The starting design is a 65-residue minibinder that sits against the loops of a leucine-rich repeat domain-containing protein from Nitrospinota. All structures and effects on binding described here come from computational prediction, not from measurement.

Target sequence: MSKVEKMLKENISEDGTVLNLRDKFLGLRGTMELAEKPALATVKKLVLPGNQCADEGAEALANSPYLGNVEMLNLNHNDIGDDGAIAIANSDKLPNLTSLSMFGNVIGDEGAKALAESPNSKKYIKLDLYKNQISAVGNKYLTESEMLKNCEELEIYRD

Starting design: MERPEDDSPELKALFEELAPIFEEALKTGKLPENPSFSDMLDVLAIYGTPEQIERFKREYWKKFQ

Computed backbone of the complex, before any changes:
């Protein structure tokens, strides 16, 4: 049994709906392995902050066939840039995602634009992009987005 | 707040540099007494410089490579 498989089994809730892998130091390769685990199919809340998954880890999650029930995804502090944000934004594998947190990443204006323009973002109730690298240009894309007009918690700047 | 075993000299020096930030966060309840890596990153994202954040991530992660 791999280290990732053991972490998954040890940290998934009894009913299989919550997986909390905060600060498990998965790296991009550990995140890519996690994304292939069928056990994720029951997960509604996926908590992955502080794992350095990078763009490639975010892309692996965006392409996973097993995240169809995920409603909340926390990718805070994972060194995700524009490419990872674009992959998440444009994924057809996250049909139930309504709460996306990517606080403290390195997303710039192109990632912001992808999130602002994707039809998937019509489902978002929460989108947290605080403490990224989004300029006034990216902020304008997000705040003027028709796709995000119903998003109740849109966090881009706080100071 | 500290992980003395396995901390490199560089990480120890960085914790000393960041101590004012972490000590104030502990005092004000913004940082728990046994903080995780992401707890510390939450605080640094608000109160640290980009250079401090990058050094902290780099030096902390070395323990797990």
């Amino acid at each position: 049994m791999s280290k990732v498989e053991k972490m998954l089994k040890e940290n998934i809730s009894e009913d299989g709906t919550v997986l909390n892998l905060r600060d498990k130091f998965l790296g991009l390769r550990g995140t890519m392995e996690l994304a292939e685990k069928p056990a994720l199919a029951t997960v509604k809340k996926l908590v992955l902050p502080g794992n350095q998954c990078a763009d490639e880890g975010a892309e692996a999650l965006a392409n996973s066939p097993y995240l169809g029930n995920v409603e909340m995804l926390n990718l805070n502090h994972n060194d995700i840039g524009d490419d990872g944000a674009i992959a998440i934004a444009n994924s057809d594998k996250l049909p139930n995602l309504t709460s996306l947190s990517m606080f403290g990443n390195v997303i710039g204006d192109e990632g912001a634009k992808a999130l602002a323009e994707s039809p998937n973002s019509k489902k978002y109730i929460k989108l947290d992009l605080y403490k990224n690298q989004i300029s006034a240009v990216g902020n304008k894309y997000l705040t003027e987005s028709e796709m995000l007009k119903n998003c109740e918690e849109l966090e881009i700047y706080r100071d | 707040m500290e992980r003395p075993e396995d901390d490199s000299p560089e990480l120890k020096a960085l914790f000393e540099e960041l101590a004012p930030i972490f000590e104030e966060a502990l005092k004000t309840g913004k940082l728990p007494e046994n903080p995780s890596f992401s707890d510390m990153l939450d605080v640094l994202a608000i109160y640290g410089t980009p250079e401090q954040i990058e050094r902290f991530k780099r030096e902390y992660w070395k323990k797990f490579q």

The binder engages mainly through its second and third helices. Just before helix 2, Ser36 hydrogen-bonds to target Asp23, as do the backbone of Phe37 and Ser38, which also bonds to target Arg22. Further along that helix, Leu41, Asp42 and Ala45 cover a patch formed by target His77, Phe103 and Lys131.

On helix 3, Tyr60, Trp61 and Phe64 gather around target Phe25, which Phe37 also touches. Lys57 forms a salt bridge with target Asp79, while Glu54 places a like charge near that same aspartate.

## Trial 1: position 37

The replacement p.Phe37Tyr, in helix 2, is expected to help, and this variant becomes the working design. Like phenylalanine, tyrosine packs against target Asp23, Phe25 and Gly50 and keeps the backbone hydrogen bond to Asp23. The added hydroxyl has no identified partner, so the contacts leave the gain unexplained.

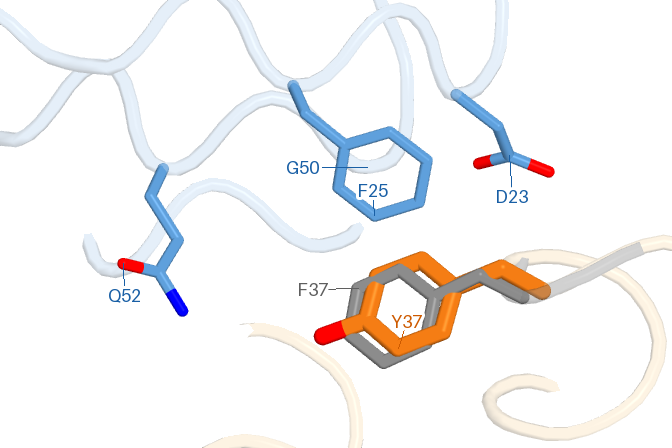
The p.Phe37Tyr site with target Asp23, Phe25, Gly50 and Gln52, with the old side chain in gray, the new in orange and target residues in blue. Dashes in these pictures mark polar contacts in a single prediction; the discussion ignores those that don't recur across predictions.

## Trial 2: positions 41 and 46

With p.Leu41Ile and p.Ile46Leu, predicted binding is much weaker, and no reliable binding arrangement emerges. In the working design, Leu41 rests against target His77 and Ile46 only grazes target Lys131. Both replacements preserve size and hydrophobicity, which suggests that side-chain branching matters at one or both of these helix 2 positions.

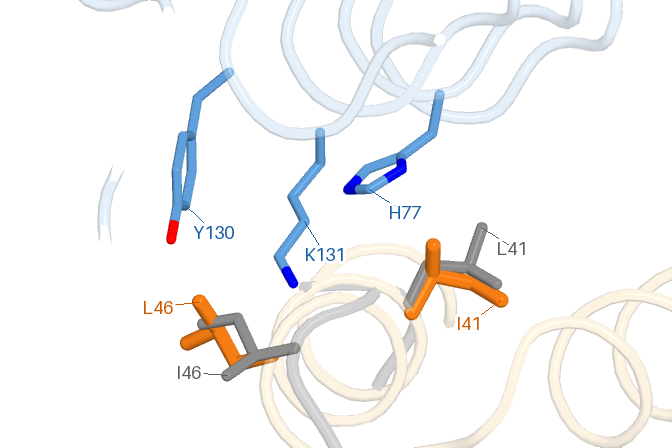
Close-up of p.Leu41Ile and p.Ile46Leu with target His77, Tyr130 and Lys131.

## Trial 3: positions 37 and 57

Combining p.Tyr37Ile with p.Lys57Val is expected to hurt severely, leaving the binder's placement uncertain. Isoleucine lacks the flat ring that lay against target Phe25 and Gly50, and valine cannot form the salt bridge to target Asp79. Either loss could be responsible.

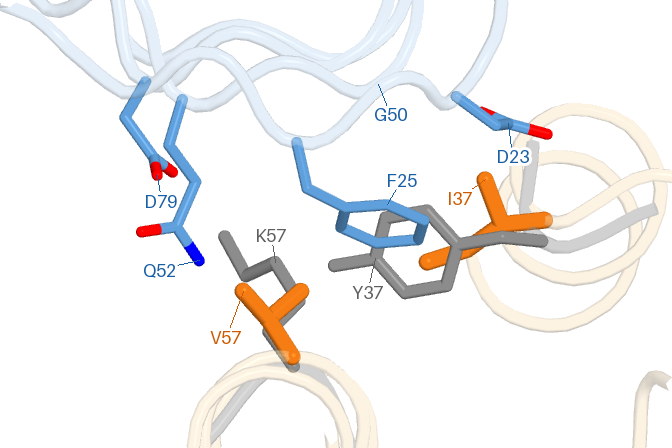
The p.Tyr37Ile and p.Lys57Val variant, laid onto the earlier design's pose, with target Asp23, Phe25, Gly50, Gln52 and Asp79.

## Trial 4: positions 41 and 60

The pair p.Leu41Ser and p.Tyr60Trp gives far weaker predicted binding, without a dependable complex. Serine offers little of the nonpolar surface that leucine presented to target His77, while tryptophan needs more room than tyrosine beside target Phe25. Their effects cannot be separated here.

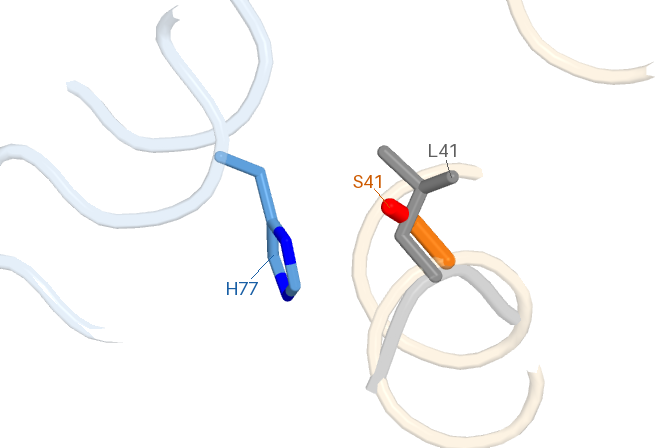
Close-up of p.Leu41Ser and target His77, with the variant laid onto the earlier design's pose.

## Trial 5: positions 36 and 64

Predicted binding is much weaker with p.Ser36Arg and p.Phe64Val, and the binder has no well-defined position. Ser36 made a hydrogen bond to target Asp23, and Phe64 touched target Phe25. Arginine could in principle pair with the aspartate, but it is much longer than serine and may be repelled by target Arg22. The valine may also contribute.

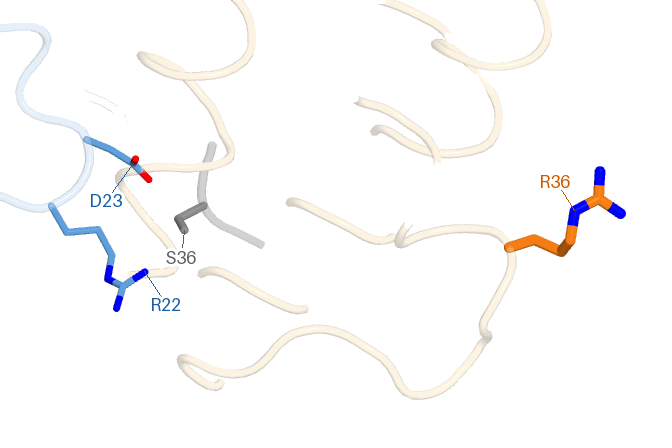
The p.Ser36Arg site with target Arg22 and Asp23, superposed on the earlier design's pose.

## Trial 6: positions 45 and 64

Together, p.Ala45Gly and p.Phe64Leu are expected to hurt greatly, and the model settles on no convincing complex. Ala45 packed against target Phe103 and Lys131, with a backbone hydrogen bond to the lysine. Glycine removes its methyl group and may loosen helix 2, although the change to leucine beside target Phe25 could share the blame.

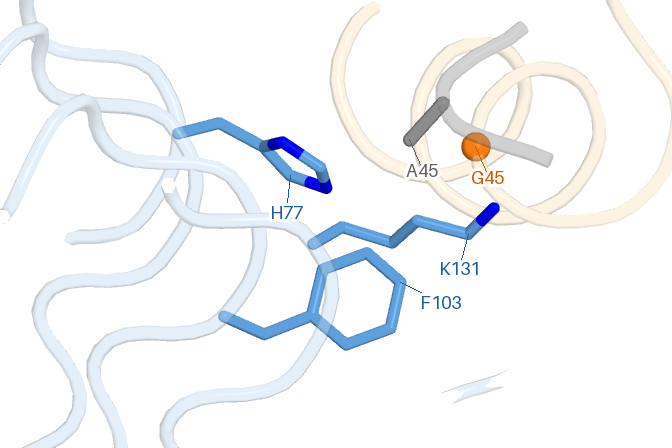
Close-up of p.Ala45Gly with target His77, Phe103 and Lys131.

## Trial 7: positions 37 and 61

For p.Tyr37Phe with p.Trp61Tyr, predicted binding is weaker. Phe37 keeps its contacts with target Asp23 and Phe25 but loses Gly50. Tyr61 still touches target Phe25 and Gln52, yet no longer reaches Gly27 or Asn51 as tryptophan did. Undoing the first trial probably explains part of the decline, and the smaller ring at 61 may add to it.

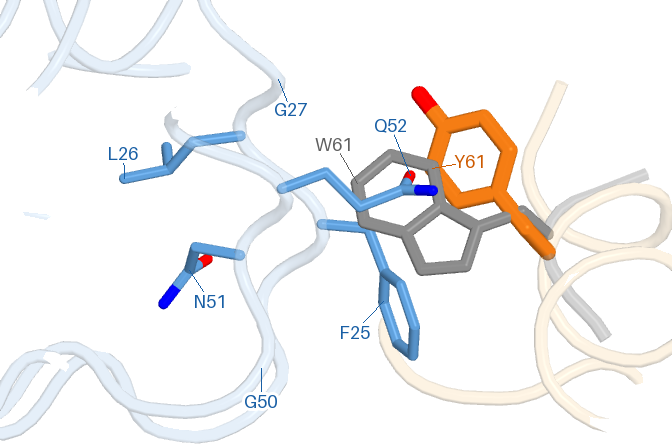
The p.Trp61Tyr site with target Phe25, Leu26, Gly27, Gly50, Asn51 and Gln52.

## Trial 8: position 38

On its own, p.Ser38Asn is expected to hurt badly, with no trustworthy placement of the binder. Ser38 bonded to target Asp23 through both its side chain and its backbone. Asparagine can also donate hydrogen bonds, so the likely problem is the greater size and different geometry of its amide.

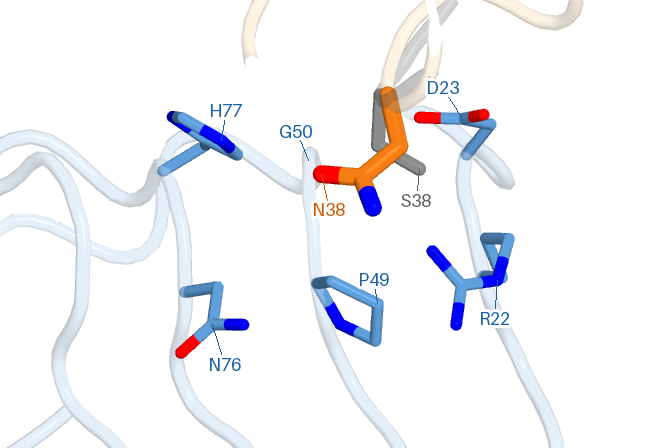
Close-up of p.Ser38Asn with target Arg22, Asp23, Pro49, Gly50, Asn76 and His77.

## Trial 9: position 42

The replacement p.Asp42Leu makes predicted binding far weaker and leaves the complex unresolved. Asp42 hydrogen-bonded to target His77 and packed against target Phe103. Leucine might suit the phenyl ring, but its side chain cannot hydrogen-bond, suggesting that the polar link to the histidine matters more here than added hydrophobicity.

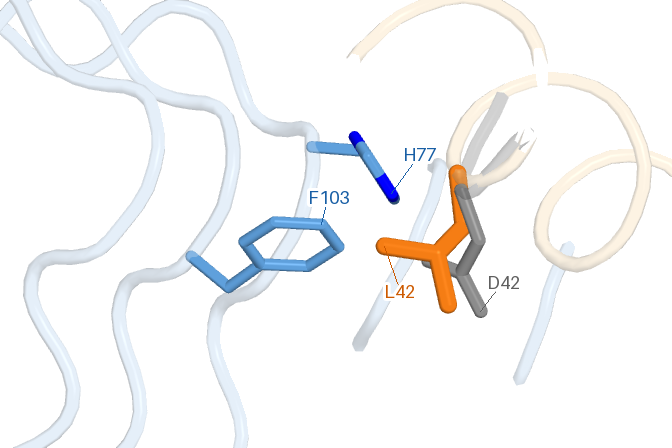
The p.Asp42Leu variant, laid onto the earlier design's pose, with target His77 and Phe103.

## Trial 10: positions 60 and 61

Introducing p.Tyr60Phe and p.Trp61Arg is expected to hurt. Tyr60 touched target Phe25, whereas Phe60 has no consistent target contact. Arg61 retains target Gln52 and gains a salt bridge to target Asp79, but gives up tryptophan's packing on Phe25, Gly27 and Asn51. The new charge pair apparently does not repay the combined loss of packing.

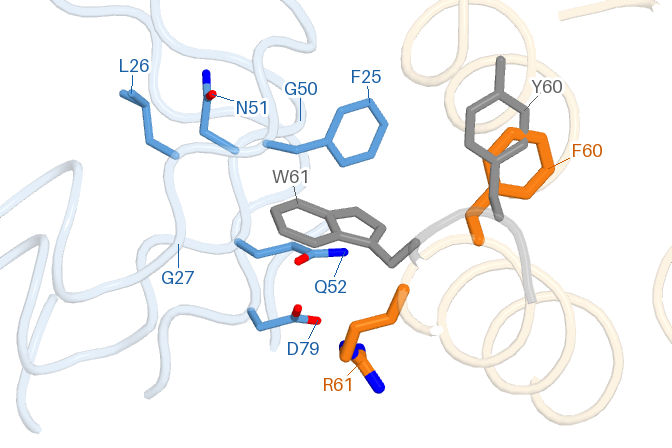
Close-up of p.Trp61Arg and p.Tyr60Phe with target Phe25, Leu26, Gly27, Gly50, Asn51, Gln52 and Asp79.

## Trial 11: positions 41 and 64

Much weaker predicted binding follows p.Leu41Met and p.Phe64Arg, and no credible arrangement is found. Methionine puts a more flexible chain where leucine met target His77, and arginine brings a positive charge beside target Phe25. Every variant altered at 41 has fared poorly, but always with a second replacement, so the case for leucine remains indirect.

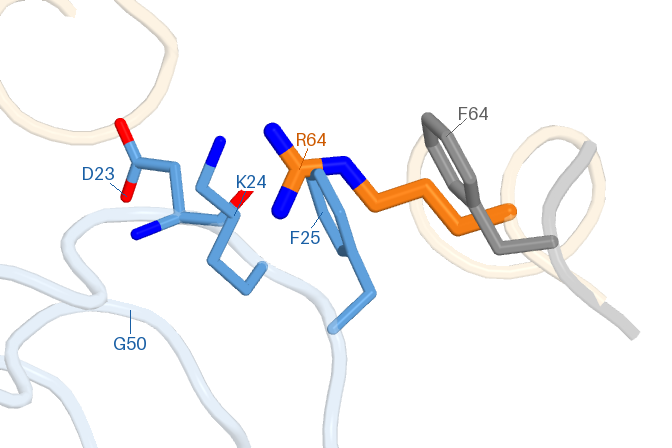
The p.Phe64Arg site with target Asp23, Lys24, Phe25 and Gly50, superposed on the earlier design's pose.

## Trial 12: positions 42 and 45

The replacements p.Asp42Asn and p.Ala45Val are expected to hurt substantially, and how this variant would dock is unclear. Asparagine keeps the shape of the aspartate that bonded to target His77 but removes its charge. Valine adds branched bulk where alanine met target Phe103 and Lys131. Altered bonding, crowding or both could account for the result.

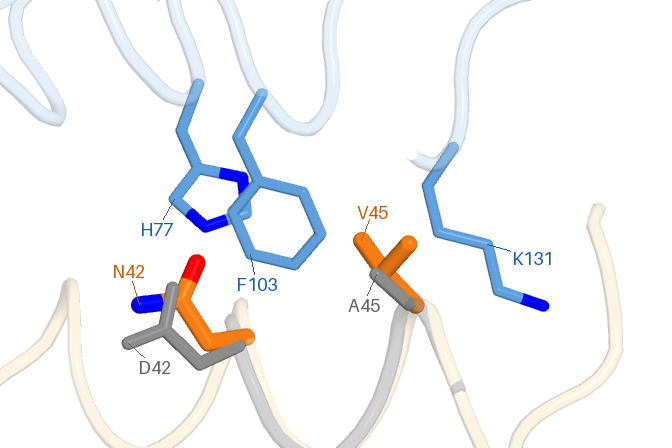
Close-up of p.Asp42Asn and p.Ala45Val, laid onto the earlier design's pose, with target His77, Phe103 and Lys131.

## Trial 13: position 37

With p.Tyr37Trp alone, predicted binding is far weaker and the binder's placement becomes unreliable. The space bounded by target Asp23, Phe25 and Gly50 accepts phenylalanine or tyrosine, so the wider indole ring probably does not fit.

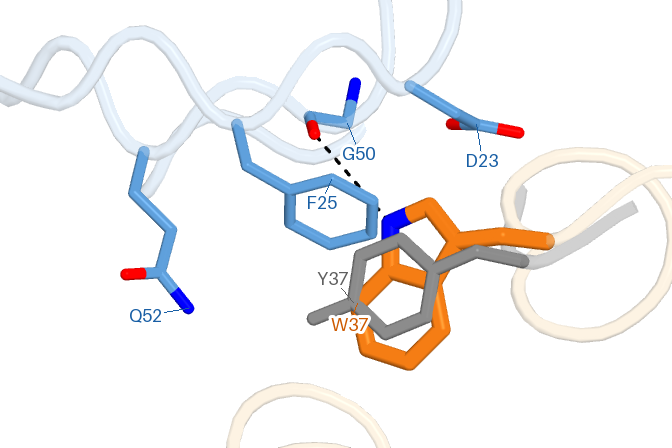
The p.Tyr37Trp site with target Asp23, Phe25, Gly50 and Gln52.

## Trial 14: position 61

The replacement p.Trp61Phe is expected to hurt heavily, yielding no dependable complex. Tryptophan spanned target Phe25, Gly27, Asn51 and Gln52, a surface that a smaller ring may cover poorly. The earlier tyrosine and arginine variants declined less, hinting that a polar group is also useful here, though each carried another replacement.

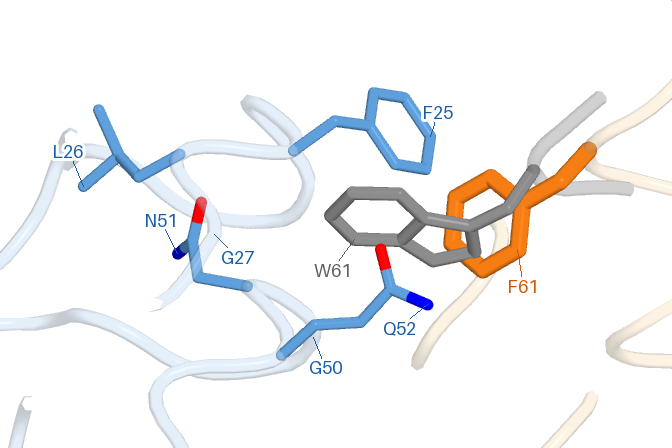
Close-up of p.Trp61Phe with target Phe25, Leu26, Gly27, Gly50, Asn51 and Gln52.

## Trial 15: position 38

Predicted binding is much weaker for p.Ser38Glu, with no clear binding geometry. Glutamate replaces a hydroxyl that bonded to target Asp23 with a longer group of the same charge as that aspartate. Since neutral asparagine also fared badly, limited space is the likelier common cause, perhaps compounded here by repulsion.

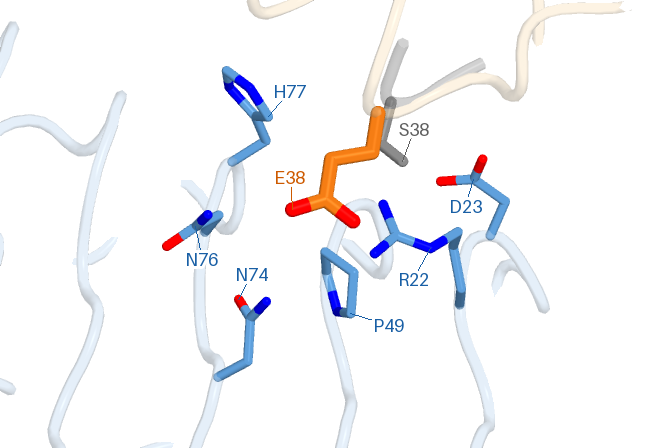
The p.Ser38Glu variant, laid onto the earlier design's pose, with target Arg22, Asp23, Pro49, Asn74, Asn76 and His77.

## Trial 16: positions 37 and 60

Pairing p.Tyr37Asn with p.Tyr60Asp is expected to hurt severely, and the modelled placement cannot be trusted. Both tyrosines packed against target Phe25. Their short, polar substitutes probably leave that ring poorly covered, although the share of each is unknown.

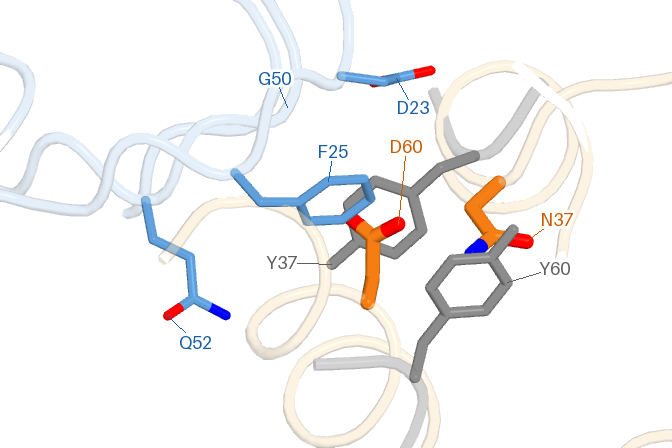
Close-up of p.Tyr37Asn and p.Tyr60Asp, superposed on the earlier design's pose, with target Asp23, Phe25, Gly50 and Gln52.

## Trial 17: position 64

With p.Phe64Asn, near the binder's C-terminus, predicted binding is stronger, and the replacement joins Tyr37 in the working design. Asparagine touches target Phe25 as phenylalanine did, while binder Trp61 loses its contact with target Asn51. These contacts do not explain the gain. An aromatic ring appears unnecessary at 64, so its removal alone is unlikely to explain the earlier declines with valine, leucine and arginine.

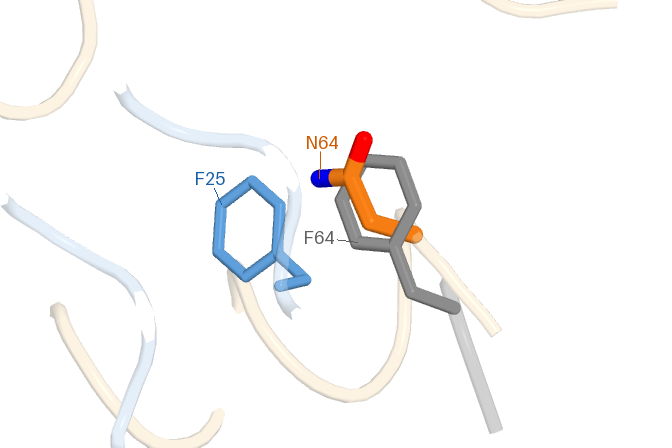
The p.Phe64Asn site with target Phe25.

## Trial 18: positions 53 and 60

The helix 3 replacements p.Ile53Tyr and p.Tyr60Met are expected to help greatly, and both enter the working design. Ile53 had no consistent target contact, whereas Tyr53 packs against target His77 and hydrogen-bonds to it and to the backbone of target Gly104. Met60 preserves the packing on target Phe25.

Elsewhere, binder Ser38 gains contact with target Pro49, and binder Ile46 with target Phe103 and Tyr130, suggesting that helix 2 seats more closely. The new tyrosine contacts offer a plausible explanation, but neither replacement is tested alone.

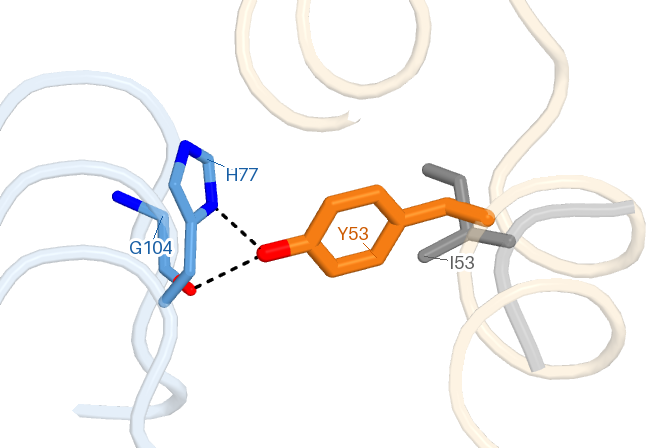
Close-up of p.Ile53Tyr with target His77 and Gly104.

## The final design

The best design overall carries p.Phe37Tyr, p.Ile53Tyr, p.Tyr60Met and p.Phe64Asn. Its predicted binding is much stronger than that of the starting design, and its interface is modelled with confidence.

Final design: MERPEDDSPELKALFEELAPIFEEALKTGKLPENPSYSDMLDVLAIYGTPEQYERFKREMWKKNQ

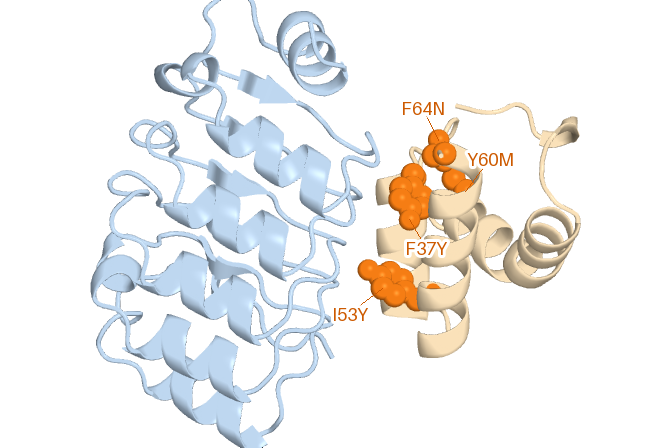
The whole final complex, with the target in pale blue, the binder in pale orange and side chains that differ from the start as orange spheres.

## What the predictions favor

Around target Asp23 and Phe25, the predictions favor a single aromatic ring at binder position 37, preferably tyrosine, and a small hydrogen-bonding serine at 38. They favor the broad tryptophan at 61, lying across target Phe25, Gly27 and Gln52. Positions 60 and 64 also touch Phe25 but need not be aromatic, with methionine and asparagine serving in the best design.

Around target His77 and Phe103, they favor aspartate at binder position 42. Evidence from paired replacements also supports a tyrosine at 53 that reaches target His77 and Gly104, and keeping Leu41, Ala45 and Ile46. The same qualification applies to Ser36 and to the salt bridge from Lys57 to target Asp79. Binder Glu54, near that aspartate, remains untested.

The predictions argue most clearly against tryptophan at 37, larger side chains at 38, a nonpolar leucine at 42 and phenylalanine at 61. They also disfavor a variant that trades packing on target Phe25 for an extra salt bridge.